Nanobody variants against a Campylobacterales acylphosphatase

The target is acylphosphatase from Campylobacterales: MTLHILISGVVQGVGYRNFAQKKARELEITGSIRNLEDFRVEVYASAADMEFLNAFVSLLKIGPERARVDTVQTKIIPPKAFQDFVILRD

The starting nanobody, numbered sequentially along its chain: EVQLVESGGGLVQPGRSLTLSCAASGFTVSDYAMGWYRQAPGKQRELVALIAGGITFYADSVKGRFTISRDNAKNSIYLQMNSLRPEDTALYYCAKDRTPLGFLISAGYYYWGQGTQVTVSS

Predicted complex (target, then binder):
């Protein structure tokens, strides 16, 4: 299963992407994370079991200490294959 | 109304164990991500452990020593703390996610209680 996730708040420049990558690897979540130009963070997250994805989303709502997470929106999308959880820098 | 009541804190020597309890009312604990946070003097609050459905997660500093659990019949969560160290000294809070597990749009904050003090010193 794959989720498309959009995160709003004070979430750029606060270590959010590194936090998410570490947590994703601990839960065996594959996917990607990037900063958007509108100051949101975008995540693609894939796992075999929705229970792992739900736990990952719960951690994304917390974020690192310097972050303030205001909203987390999720959408189930067609499965995408990823080998790891990567930070995309544009 | 949502209430979270922590208990089980105390003063203990290094290497000893404590069990923290969090009795919840006003909601069903299994429907939400639940967790334990701690805040040491002069430090920021940090996540210690999380339980979400059947999945548990731990801060690196406590892995292998702490165990979070849930008892649905008692509508409670617990933190078993083994091999306690002085750096585990903190005020420990039970925390509840505002929105249920699997909700498509959610706010990014938790409710928590007043906390229970854990002090580890010789």
């Amino acid at each position: 299963m794959t989720l498309h996730i959009l995160i709003s708040g004070v979430v750029q420049g606060v270590g959010y992407r590194n936090f998410a990558q570490k947590k994703a690897r601990e839960l065996e979540i594959t996917g990607s994370i990037r900063n958007l130009e509108d100051f949101r963070v975008e995540v693609y997250a894939s796992a075999a079991d929705m229970e792992f994805l739900n736990a990952f989303v719960s951690l994304l709502k917390i974020g690192p200490e310097r972050a303030r997470v205001d909203t987390v929106q999720t959408k189930i999308i067609p499965p995408k294959a990823f080998q790891d959880f990567v930070i995309l820098r544009d | 109304e949502v209430q979270l009541v922590e208990s089980g804190g105390g003063l203990v020597q290094p290497g000893r164990s404590l069990t923290l309890s969090c009795a919840a009312s006003g909601f069903t604990v299994s429907d939400y991500a639940m967790g334990w946070y701690r805040q040491a003097p002069g430090k920021q609050r940090e996540l210690v452990a999380l339980i979400a459905g059947g999945i548990t997660f731990y801060a690196d500093s406590v892995k292998g020593r702490f165990t979070i659990s849930r008892d649905n019949a008692k509508n409670s969560i617990y933190l078993q703390m083994n091999s306690l160290r002085p750096e585990d000294t903190a005020l420990y809070y039970c925390a509840k996610d505002r929105t249920p597990l699997g909700f498509l749009i959610s706010a990014g904050y938790y409710y928590w209680g007043q906390g229970t003090q854990v002090t580890v010193s010789s």

Every structure and effect described here comes from computational prediction, not measurement.

Trial 1. What does Ala107Ser, in the binder's CDR3, do?

Result: It is predicted to improve binding and is carried forward. Both side chains only graze the target, but the neighbors shift. Binder Gly108 moves its backbone hydrogen bond from target Asp70 to Val69, binder Tyr109 gains a hydrogen bond to Asp70, and binder Ile105 loses its packing on target Gln73. The benefit may come from how the loop settles.

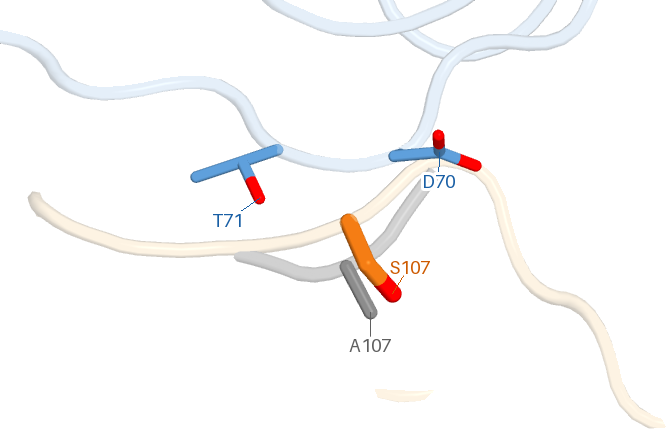
Ala107Ser beside target Asp70 and Thr71, with the old side chain gray, the new one orange and target residues blue. Here and below, any dashes link polar atoms that lie close in one sampled model; the text goes by what most predictions agree on, which may be fewer bonds.

Trial 2. How does Ser106Thr, one position earlier, compare with the incumbent?

Result: The modelled interface deteriorates. Serine rests against target Lys61 and pairs its backbone with target Val72. Threonine keeps both contacts, adding a hydrogen bond to Lys61 and packing on Val72. These gains do not explain the outcome, though the extra methyl may fit awkwardly.

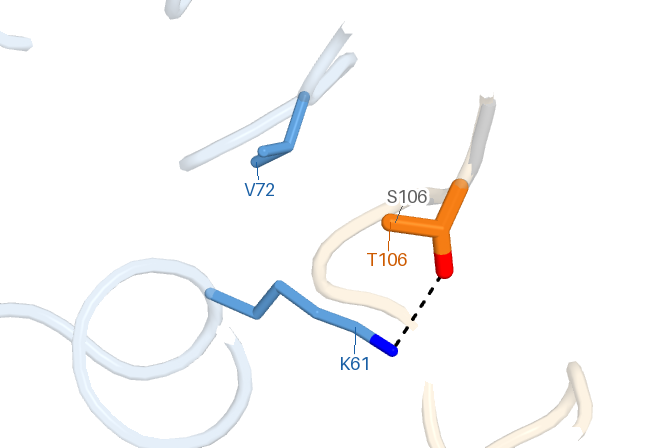
Ser106Thr with target Lys61 and Val72.

Trial 3. What if Ser106Leu and Ser107Arg are made together?

Result: The pair is predicted to impair binding severely. The serines lie near target Lys61, whereas their replacements cannot be placed reliably. Crowding is plausible, but neither change can be blamed alone.

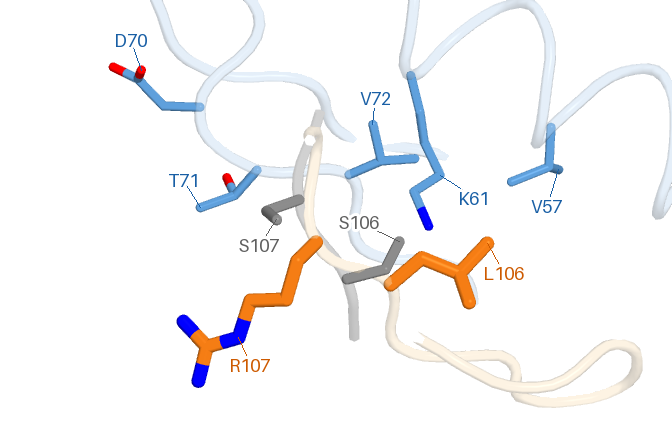
Ser106Leu and Ser107Arg with target Val57, Lys61, Asp70, Thr71 and Val72.

Trial 4. How does Leu104Phe fare in CDR3?

Result: It is predicted to diminish binding. Leucine packs against target Thr74 and hydrogen-bonds to it through the backbone. Phenylalanine preserves this and reaches target Leu3 and Met50. Among other shifts, however, binder Ser106 loses its hold on target Lys61 and Val72, suggesting that accommodating the ring displaces the loop.

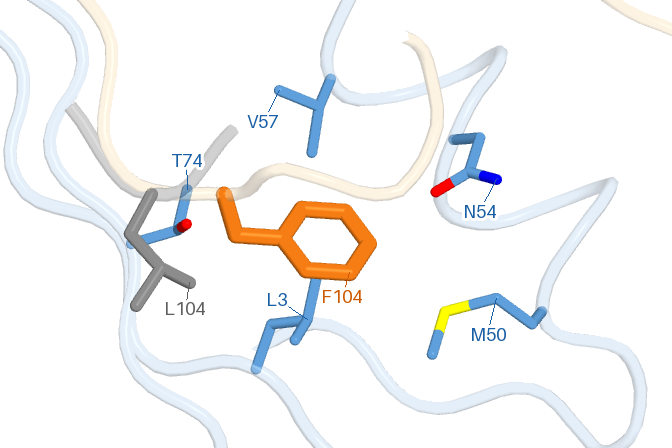
Leu104Phe among target Leu3, Met50, Asn54, Val57 and Thr74.

Trial 5. What follows from Tyr109Lys, further along CDR3?

Result: The change is predicted to impair binding. Tyrosine's hydrogen bond to target Asp70 disappears, as does the backbone bond from binder Gly108 to target Val69. Lysine could in principle pair with aspartate, but this flexible side chain finds no lasting partner.

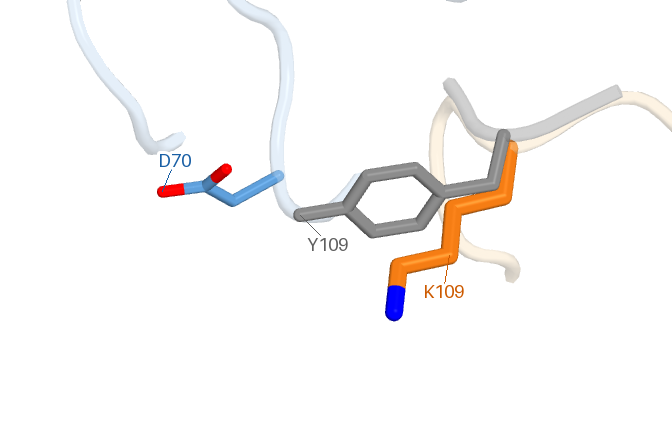
Tyr109Lys with target Asp70.

Trial 6. What does Phe57Trp do in CDR2?

Result: The modelled interface worsens. Phenylalanine lies against target Leu59. Tryptophan also reaches target Lys23, Glu26 and Leu27 and hydrogen-bonds to Glu26, but binder Lys63 loses its salt bridge to that glutamate. The larger ring may cost more than it adds.

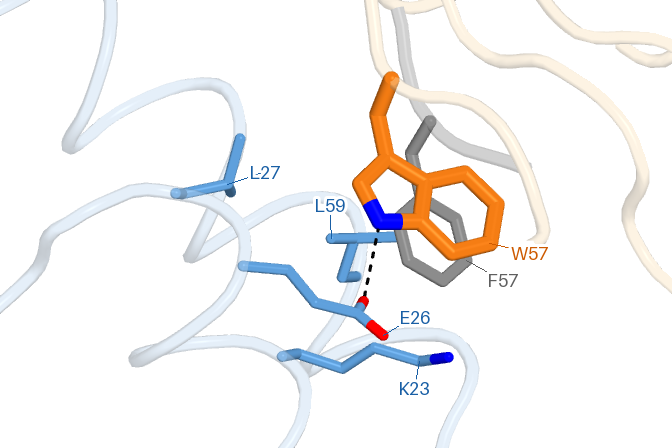
Phe57Trp with target Lys23, Glu26, Leu27 and Leu59.

Trial 7. How does the design respond to Thr99Tyr in CDR3?

Result: Predicted binding is about the same, and the incumbent stays. Threonine hydrogen-bonds to target Lys61, which tyrosine only brushes, while binder Ile105 regains contact with target Gln73. The bond may be dispensable, or its loss offset.

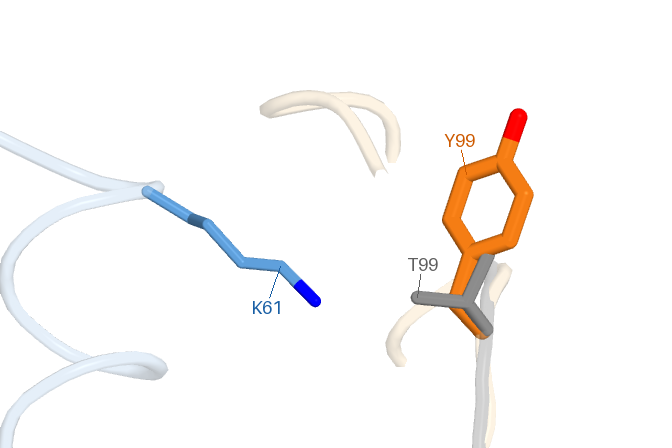
Thr99Tyr with target Lys61.

Trial 8. What happens with Leu104Ile?

Result: This change is predicted to diminish binding. Isoleucine loses leucine's packing and backbone hydrogen bonds at target Thr74, and binder Ser106 no longer rests on target Lys61. Branching next to the backbone may hinder pairing with the target strand.

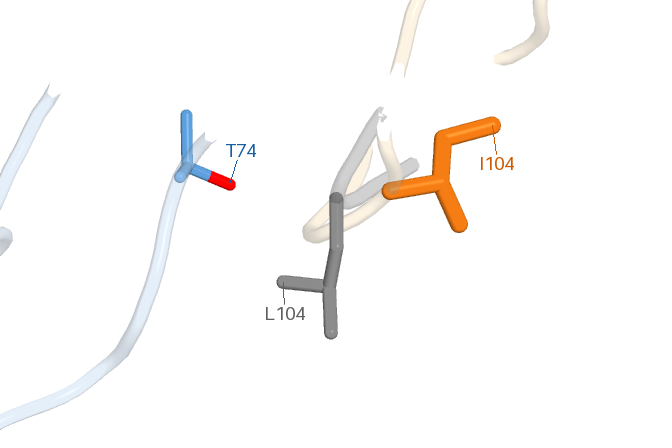
Leu104Ile beside target Thr74.

Trial 9. What is the effect of Ile105Trp, next door?

Result: The modelled interface deteriorates. Isoleucine only skims target Val72 and Gln73, whereas tryptophan lies against target Thr71 and Gln73. Binder Gly108 loses its backbone bond to target Val69, so the added packing may come at the expense of strand pairing.

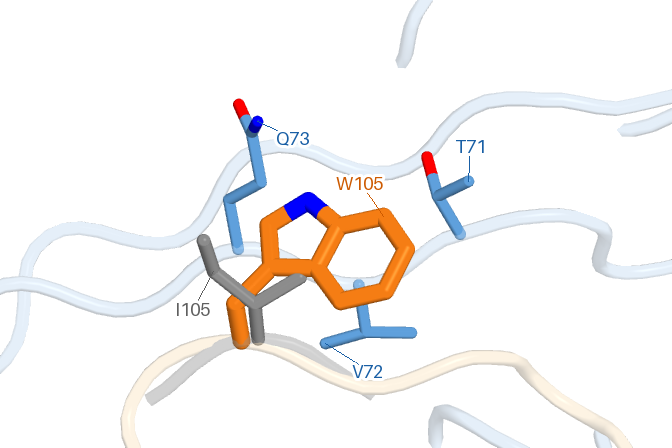
Ile105Trp with target Thr71, Val72 and Gln73.

Trial 10. How does Gly108Ala in CDR3 compare?

Result: It is predicted to impair binding. Alanine presses against target Lys61 and Val69, and its backbone bonds to target Asp70 instead of Val69. Binder Ser106 loses its packing on Lys61, and binder Tyr109 its bond to Asp70. Even a methyl group seems enough to shift this segment.

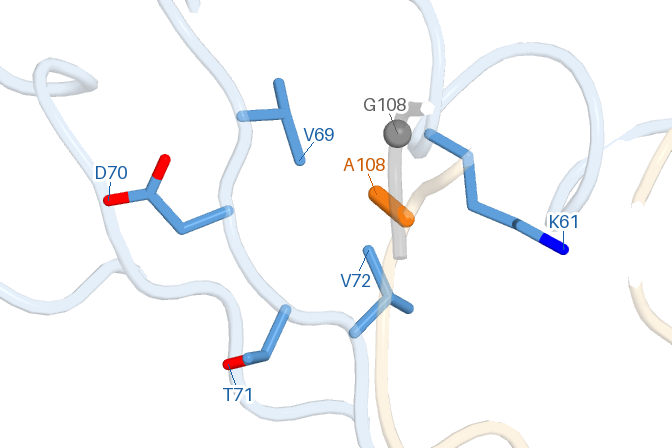
Gly108Ala with target Lys61, Val69, Asp70, Thr71 and Val72.

Trial 11. What does Ala33Leu do in CDR1?

Result: Predicted binding falls sharply. Alanine makes glancing contact with target Ser58, and the leucine variant yields no dependable arrangement. There may be too little room against the target helix, though no contacts confirm this.

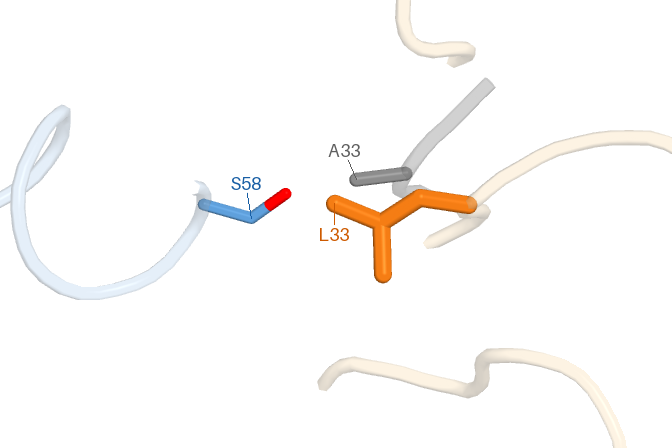
Ala33Leu beside target Ser58.

Trial 12. What comes of Phe103Ser in CDR3?

Result: The change is predicted to boost binding and joins the incumbent. Either residue has only marginal contact with target Thr74, so the contacts offer no explanation. A small polar side chain may simply suit a position with little to pack against.

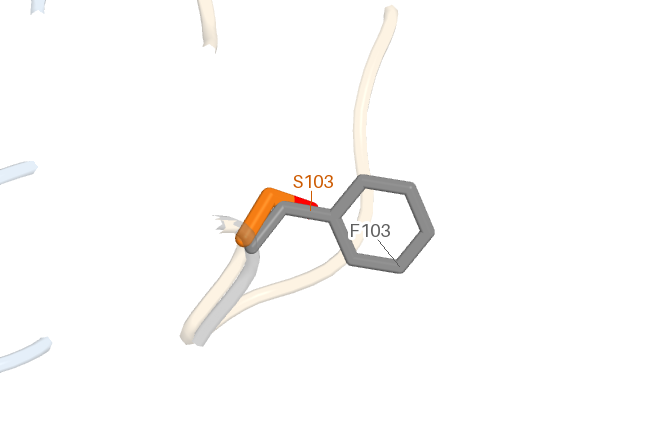
Phe103Ser, with no target residue near enough to be drawn.

Trial 13. How do Ile55Leu in CDR2 and Tyr110Phe in CDR3 fare together?

Result: The modelled interface improves, and both are carried forward. Leucine covers target Glu51, Phe52 and Ala55 as isoleucine does, and phenylalanine keeps tyrosine's contact with target Ile62. Binder Ile105 gains packing on target Gln73. A better nonpolar fit against the helix is plausible, but the credit cannot be divided.

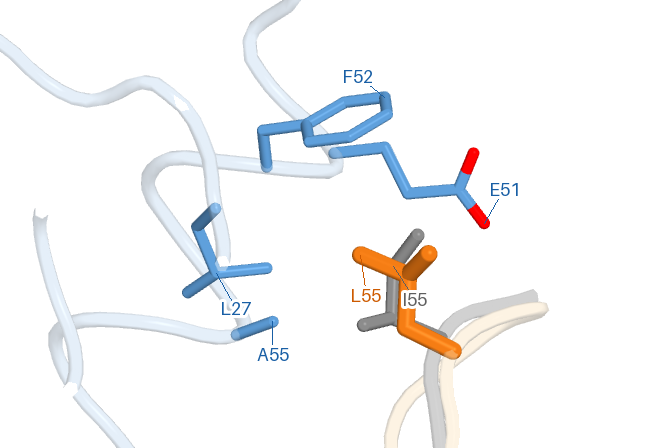
Ile55Leu with target Leu27, Glu51, Phe52 and Ala55.

Trial 14. What happens when Asp97Gln removes a charge from CDR3?

Result: Predicted binding holds level, so the incumbent keeps aspartate. Glutamine trades the salt bridge with target Lys61 for packing on target Ser58 and Lys61 and a hydrogen bond to the Ser58 backbone. The exchange appears roughly even.

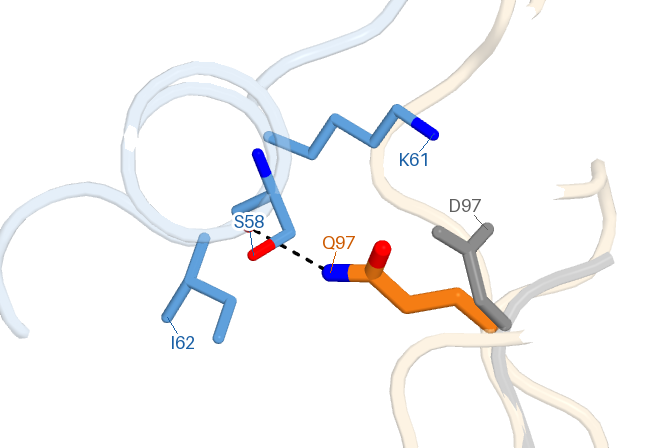
Asp97Gln with target Ser58, Lys61 and Ile62.

Trial 15. What about Ile105Val?

Result: The modelled interface is about as good, and isoleucine stays. The shorter valine gives up packing on target Gln73 and just grazes the strand, suggesting that this packing contributes little.

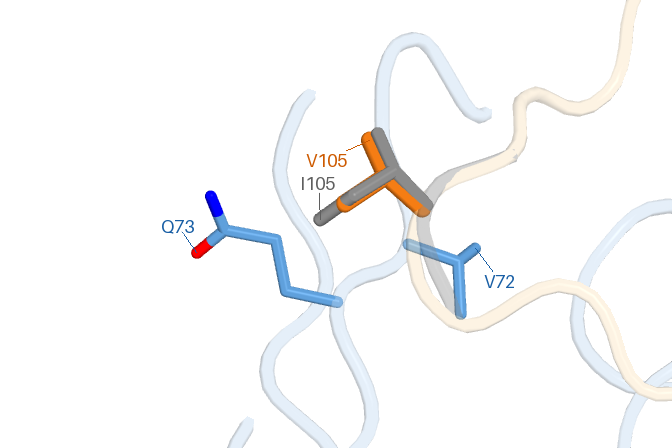
Ile105Val with target Val72 and Gln73.

Trial 16. How does Gly102Leu affect CDR3?

Result: It is predicted to diminish binding greatly. Glycine scarcely meets target Asn54, while leucine packs against both Met50 and Asn54 of the target. Binder Thr99 and Ile105 lose contacts, but similar losses are tolerated in other trials. The loop may instead depend on glycine's backbone freedom.

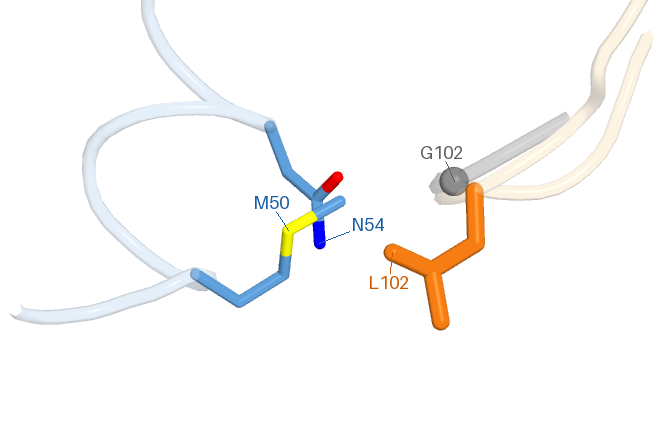
Gly102Leu with target Met50 and Asn54.

Trial 17. What does Ser106Asn do?

Result: The modelled interface deteriorates markedly. Asparagine retains serine's contacts, packs against target Val72, and adds hydrogen bonds to target Lys61 and the Val72 backbone. These contacts do not explain the drop, but every replacement tried here is larger than serine, which suggests limited space.

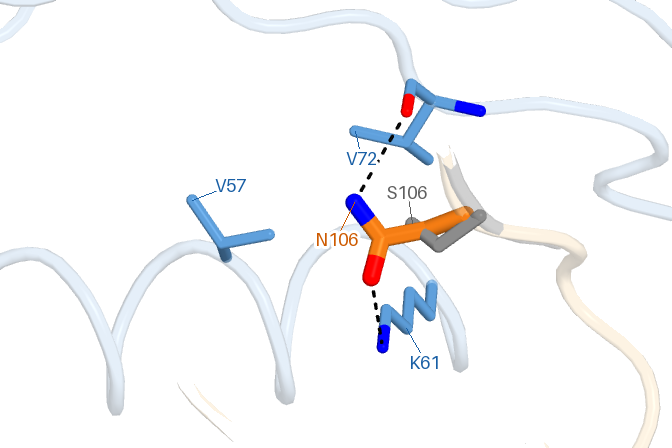
Ser106Asn with target Val57, Lys61 and Val72.

The best design overall is the incumbent from trial 13, carrying Ile55Leu, Phe103Ser, Ala107Ser and Tyr110Phe. It is predicted to bind far better than the start, and its interface is modelled with confidence.

Its sequence: EVQLVESGGGLVQPGRSLTLSCAASGFTVSDYAMGWYRQAPGKQRELVALIAGGLTFYADSVKGRFTISRDNAKNSIYLQMNSLRPEDTALYYCAKDRTPLGSLISSGYFYWGQGTQVTVSS

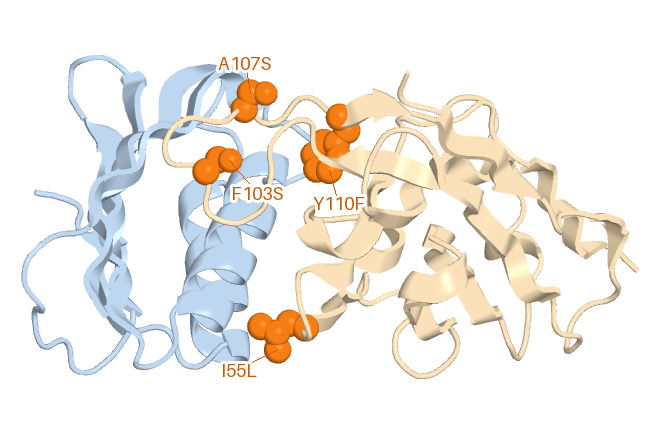
The final complex, with the target pale blue, the binder pale orange and the side chains that differ from the start as orange spheres.

Against this target's helices, the predictions favor nonpolar side chains. Binder Leu47, Leu50 and Phe110 gather around target Ile62, while binder Ala52, Leu55 and Phe57 cover the patch formed by target Leu27, Phe52, Ala55 and Leu59. Binder Asp60 and Asp97 form salt bridges with target Lys22 and Lys61, respectively, although glutamine serves about as well at 97.

Along the target strand, they favor backbone pairing from binder Leu104, Ser106 and Gly108 to target Thr74, Val72 and Val69, supported by a hydrogen bond from binder Tyr109 to target Asp70. The preferred binder residues nearby are small: glycine at 102 and serine at 103 and 107. Positions 99 and 105 allow some variation.

The predictions argue against added bulk at binder positions 33, 102, 106 and 108, tryptophan at 57 or 105, phenylalanine or isoleucine at 104, and lysine at 109. On this surface, extra side-chain contacts often accompany weaker predicted binding, so preserving the fit of CDR3 along the strand appears to matter more than adding to it.